# Fitting an antibody to the mRNA interferase MazF

A surface that mixes charged side chains, nonpolar groups and exposed backbone poses a chemical problem: a binder must displace water without leaving polar groups stranded. The site considered here, on the mRNA interferase MazF from Alphaproteobacteria, is such a surface. The binder is an antibody Fv with a heavy chain (HC) and a light chain (LC).

Target sequence: MRRCDVVIVALPGDKPRPALVLQSDELLQSASVLVCPFTSGLEFASPHRVVLEPATANGLRSASVLMTEKMQAIRREKCGDVIGHLTASEMAVVEPQLAFVLGLGSTGTS

Starting design: VH: EVKLVESGGDLVKPGGSLKLSCAASGFTISDYNMSWVRQTPDKRLEWVATIKSENDEKYYPDSVKGRFTISRDNAKNTLYLQIDSLKSEDTAIYFCARHKGLDGMSYWGQGTSVTVSS VL: DIVMTQSPATLSVTPGDRVSLSCRASQTDLDYVHWYQQKSHESPRLLIKFAEYLQSGIPSRFSGSGSGSDFTLSINSVEPEDVGVYYCQNQENYPYTFGGGTKLEIK

A model of the two together, with the target as the first chain:
């Protein structure tokens, strides 16, 4: 498991769903892993979220919305088998939105 | 190819002991959680032991705790189950299984048969 | 301990039928519920993870649904090779527990 992998996780109060591993590879031995969940409900898209298309490489079964503001830490043991990995081009779309929801960077760059 | 092969099942008397082995190939056994699951003659499945990949923590149900010991030898890439103080209700086919986290047991061996009889 | 209760115990069907197998947990809010198939003289095979995620290599006629305490395995068009016993499993918490199984037969 490494950064940009996709795993299935159950987050508190939520059903199991695909989640993007955001944790730096240098920190992946920690007991907690930072992840960000997807939803298949496209009605949940918004300007701060990212819609990704299904691909063999990313392991998504349908068009999915990365819920960037719902990133959270989970126990490492919940990070099971890797189902996919986001490409560099997919991450180039995702990372600006992660920075936006964290308040990183200047106004008007998003 | 991921493969798991159990051995060491036998006919034993009540109170006896056995050591079961599970030879793993196609993966490094210490990278995964490993479990033993048994199937009794009535076809019910019962989980009996897990050893965790990271810290070698071991877990057992109350029905076997104190009598069963799971272990592994990473140099031999082999999982073990020591089964002591055997009872008639321990009669089963014993499978080893591999899993990552809580993701279900995705690979199983063929099983080894244990019969406890007077 | 979480008890997993499966019904029916036996299901006899004709090839091409749509079937549903039920699994009920004694505790609600389970997410890590998995389904296995065991054919005669074989080891169990993982079919579905997390109630609904189809394992790689499993035919698309298999599907899973449910949440909380009620889970369903469906086969939308049964084939003769689907004969066997189907088990649901709790892997949420120790002890891991299996349902008693549903035997699927062809008439």

All structures are computer models, and the binding effects are predicted from them rather than measured. Numbering is sequential along each chain. Binder residues carry HC or LC, and unprefixed residues belong to MazF. Each variant is made from, and compared with, the best design so far, called the parent.

## The heavy-chain loops

What does HC L102I do in CDR-H3?

Result: The variant ranks far higher and becomes the parent. Leucine only grazes E77, whereas isoleucine settles against I8, V9, A10, K78 and C79, and its backbone hydrogen-bonds to that of C79. The side chains are isomers, so shape is the likely cause: branching next to the backbone may seat the loop better. Elsewhere, HC E54 gains a salt bridge with R75, while LC D31 and LC Y32 leave A10 and pick up K15 and P16, respectively.

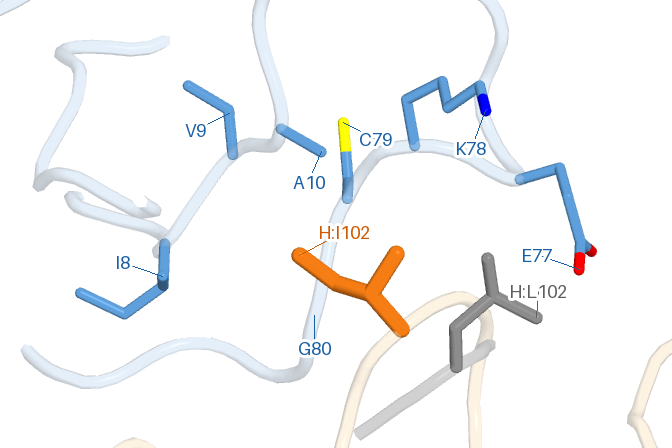
HC L102I, with the old side chain in gray, the new one in orange, and target residues including I8, V9, A10 and C79 in blue. Dashes in these pictures mark polar contacts in a single prediction; the discussion ignores those that don't recur across predictions.

How does HC N33D, in CDR-H1, compare?

Result: It ranks far lower. The asparagine hydrogen-bonds to E77, and with aspartate the complex cannot be modelled reliably. Turning a hydrogen-bond donor into a negative charge beside a glutamate probably introduces repulsion.

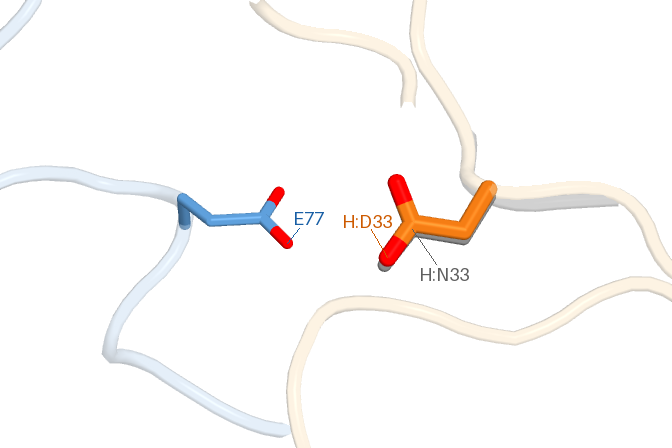
HC N33D beside E77, with the variant laid onto the parent's pose.

What follows from HC E54W + LC Y32M, in CDR-H2 and CDR-L1?

Result: The pair ranks lower. Tryptophan gives up the R75 salt bridge and the E77 contact, resting against the target's A31 instead, while methionine keeps tyrosine's contact with P16. HC K100 also loses D81, and HC I102 loses I8. The missing charge pair is a plausible cost, but neither replacement is tested alone.

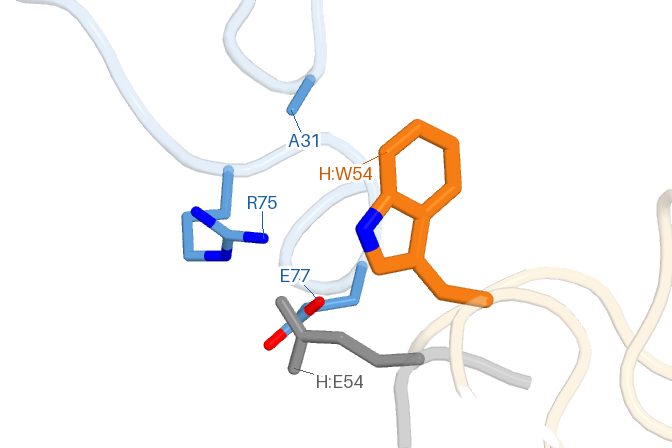
HC E54W with the target's A31, R75 and E77.

And HC E54Y + LC F50N, which reaches into CDR-L2?

Result: This combination ranks far lower. In the parent, HC E54 pairs with R75 and LC F50 lies against I8 and P16; the variant has no dependable placement. Removing the charge, exchanging a nonpolar ring for a small amide, or both could be responsible.

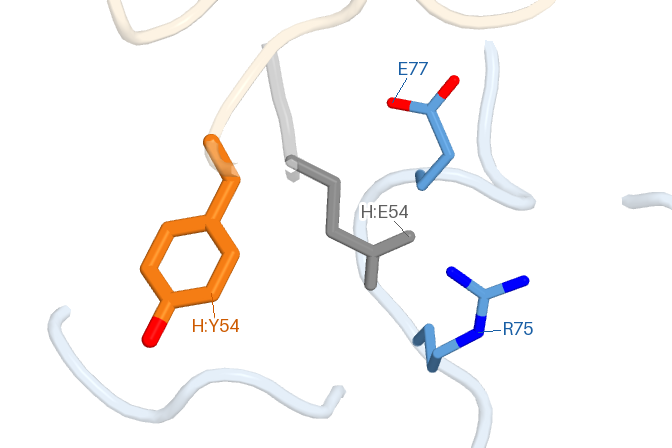
HC E54Y near R75 and E77, superimposed on the parent's pose.

Where does HC E54T + HC I102N rank?

Result: Far lower than the parent. Its binding geometry is too uncertain to describe. Threonine cannot reproduce the R75 salt bridge, and asparagine puts a polar amide where isoleucine meets I8, V9 and A10, so either may contribute.

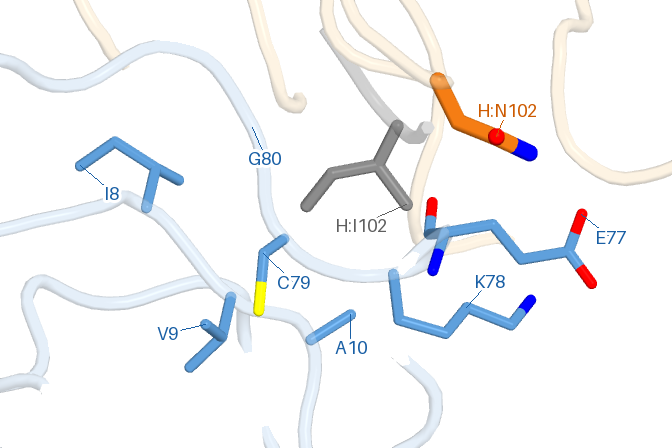
HC I102N with I8, V9, A10 and the stretch from E77 to G80.

## CDR-H3 and its surroundings

What is the effect of HC S53A + HC K100Y?

Result: The ranking is about level, and the parent stays. Tyrosine extends lysine's contact with D81 to include M1, C79 and G80. Alanine loses serine's faint touch on E77, however, and the salt bridge from HC K52 to E77 disappears. The gains and losses may cancel.

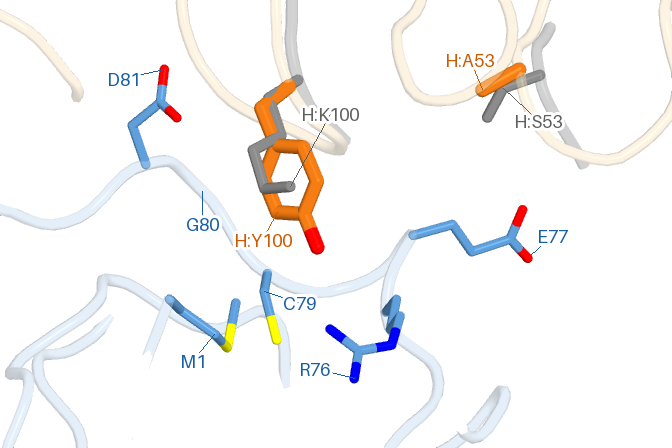
HC S53A + HC K100Y, shown with M1, R76, E77, C79, G80 and D81.

How does HC G101F + HC I102L fare?

Result: It ranks far lower. The parent's glycine sits at the edge of E77 and C79, next to the closely fitted isoleucine, and no trustworthy pose emerges once both are replaced. A phenyl ring may crowd the loop, but the return to leucine could be enough by itself.

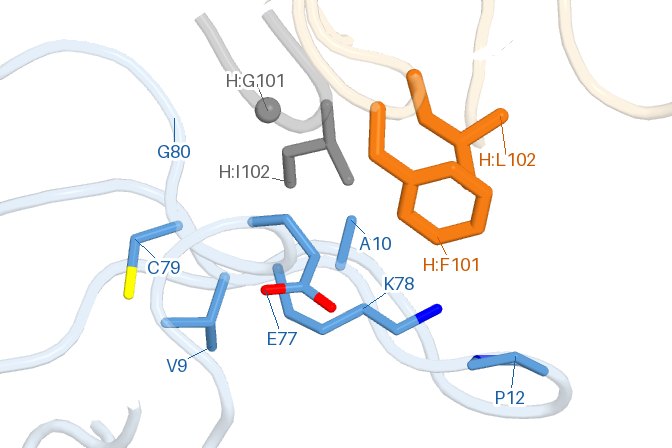
HC G101F + HC I102L amid V9, A10, P12 and E77 through G80.

What happens with HC G101S + LC D31E?

Result: The variant ranks far lower. Serine adds a hydrogen bond to the E77 backbone, and glutamate keeps aspartate's contacts with K15 and P16. HC I102 also reaches G80, and LC K49 bonds to the D81 backbone. Yet the backbone bond between HC I102 and C79 breaks, as does the salt bridge from HC K52 to E77. The new contacts apparently cannot make up for those they displace.

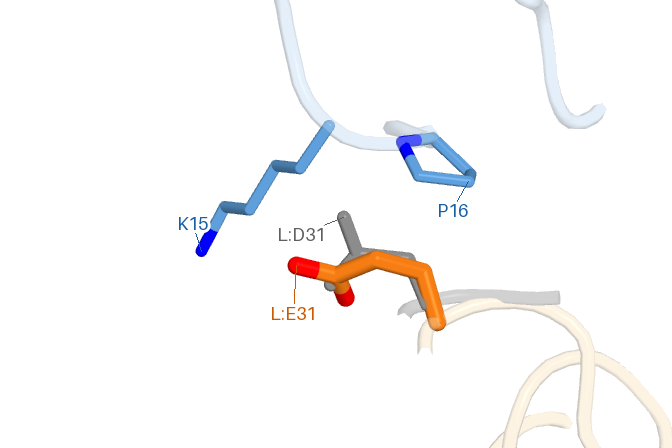
LC D31E next to K15 and P16.

## The light-chain side

What comes of HC I102N + LC Y53S?

Result: This pair ranks far lower. It removes both the isoleucine lying between the I8 strand and C79 and the CDR-L2 ring covering I8, P18 and R61. The model cannot place the variant with confidence. Small polar side chains probably cover these surfaces poorly, though each replacement's share is unknown.

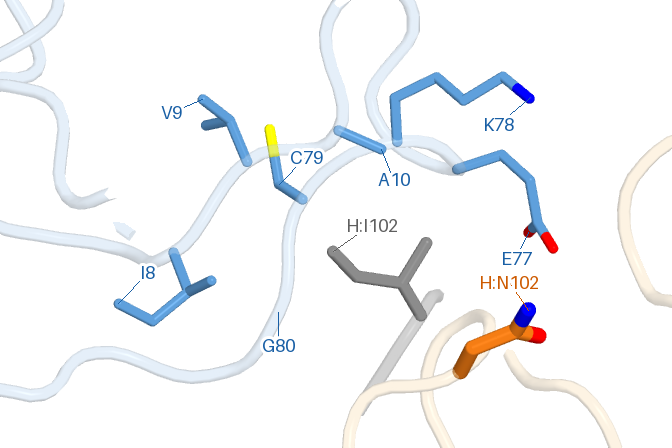
HC I102N overlaid on the parent's pose, near I8, V9, A10, K78 and C79.

How does CDR-L1 respond to LC D31G + LC Y32D?

Result: The design ranks far lower. In the parent, LC D31 meets K15 and P16, and LC Y32 also leans on P16. Both new residues merely skim that proline. Its nonpolar ring is probably left poorly covered by a glycine and a short, charged aspartate.

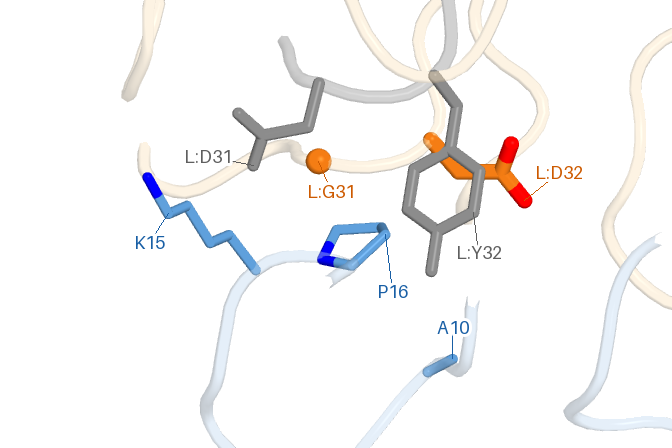
LC D31G + LC Y32D with A10, K15 and P16.

What about LC D31H + LC L54P?

Result: The variant ranks higher, and both replacements pass into the new parent. Histidine preserves the contacts with K15 and P16, while proline reaches R61 from a position where leucine has no consistent partner. Histidine's ring may suit P16, and proline may stiffen CDR-L2, but their contributions cannot be separated.

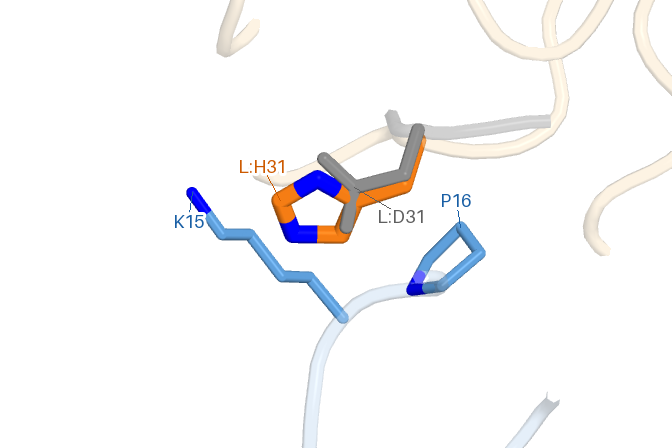
LC D31H alongside K15 and P16.

Where does HC D103S + LC E52R stand?

Result: It ranks far lower. In the parent, HC D103 touches G80 and D81 and hydrogen-bonds to the D81 backbone despite their like charges, while the LC E52 backbone bonds to R61. The variant yields no reliable arrangement. Serine would relieve one repulsion but might lose those contacts, and arginine could create another repulsion near R61.

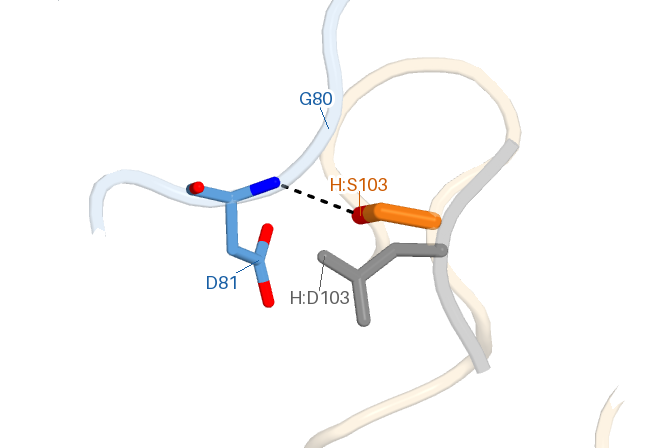
HC D103S beside G80 and D81.

What does LC E52G do on its own?

Result: This single replacement ranks far lower. The backbone hydrogen bond to R61 survives, but on the other chain HC I102 loses both its packing and its backbone bond with C79. Local contacts do not explain this; glycine's flexibility may alter how the whole Fv sits.

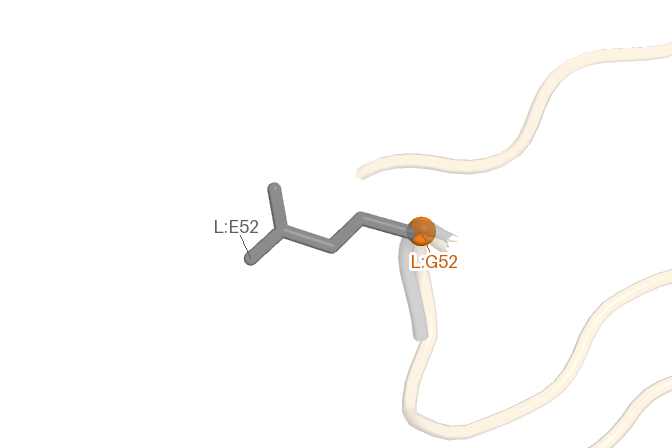
LC E52G, with no target residue near enough to be drawn.

## CDR-H3 and CDR-L2

How does HC I102L alone affect the current parent?

Result: The reversal ranks far lower. Isoleucine's packing and C79 backbone bond give way to glancing contact with E77 and K78. HC E54 loses its R75 salt bridge, and HC D103 no longer rests against D81. New light-chain contacts with A10 and D14 do not compensate. This supports the inference that side-chain shape here helps position the wider interface.

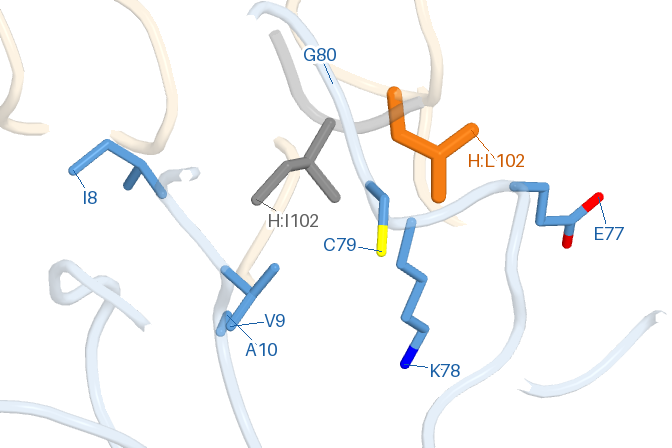
HC I102L among I8, V9, A10 and E77 through G80.

What does HC K100Y + HC G104A change?

Result: The pair ranks higher and is carried forward. Lysine contacts G80 and D81, whereas tyrosine lies across M1, C79 and G80; LC E52 also gains packing against R61. Neither glycine nor alanine holds a target contact, so any benefit from HC G104A may come through loop shape. The same tyrosine brings no net gain alongside HC S53A in an earlier parent, so it cannot take sole credit.

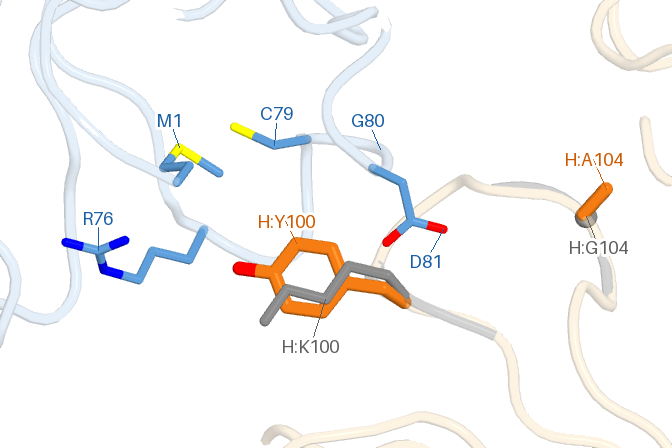
HC K100Y + HC G104A with M1, R76, C79, G80 and D81.

How does LC Y53N compare?

Result: It ranks lower, and the parent is kept. Tyrosine spans I8, R61 and I83, while asparagine only brushes I8 and R61. The shorter, polar side chain probably lacks the reach and surface to cover this patch.

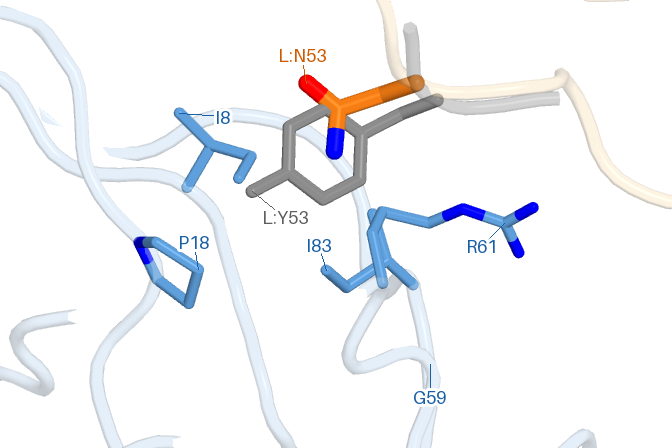
LC Y53N with I8, P18, G59, R61 and I83.

## The whole interface

The best design carries HC K100Y + HC L102I + HC G104A + LC D31H + LC L54P. It ranks far higher than the start, and its interface is predicted with confidence.

Final design: VH: EVKLVESGGDLVKPGGSLKLSCAASGFTISDYNMSWVRQTPDKRLEWVATIKSENDEKYYPDSVKGRFTISRDNAKNTLYLQIDSLKSEDTAIYFCARHYGIDAMSYWGQGTSVTVSS VL: DIVMTQSPATLSVTPGDRVSLSCRASQTDLHYVHWYQQKSHESPRLLIKFAEYPQSGIPSRFSGSGSGSDFTLSINSVEPEDVGVYYCQNQENYPYTFGGGTKLEIK

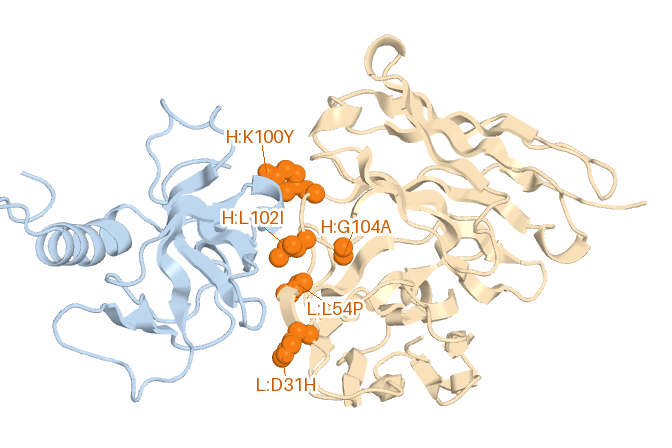
The final complex, with MazF in pale blue, the binder in pale orange and side chains that differ from the start as orange spheres.

The predictions most clearly favor HC I102, a nonpolar, beta-branched residue that fits against I8, V9 and A10 while its backbone pairs with C79. Single replacements also support keeping the aromatic LC Y53 over I8, R61 and I83, and LC E52 rather than glycine.

Evidence from paired replacements is less direct. It favors an acidic HC E54 facing R75, HC D103 bonded to the D81 backbone, a minimal HC G101, and the rings of LC H31, LC Y32 and LC F50 around P16. LC P54 beside R61 is favored together with LC H31, and the aromatic HC Y100 near M1 together with HC A104.

The predictions disfavor an acid in place of HC N33 beside E77, small polar residues where rings cover nonpolar surface, and changes on either chain that pull CDR-H3 away from C79.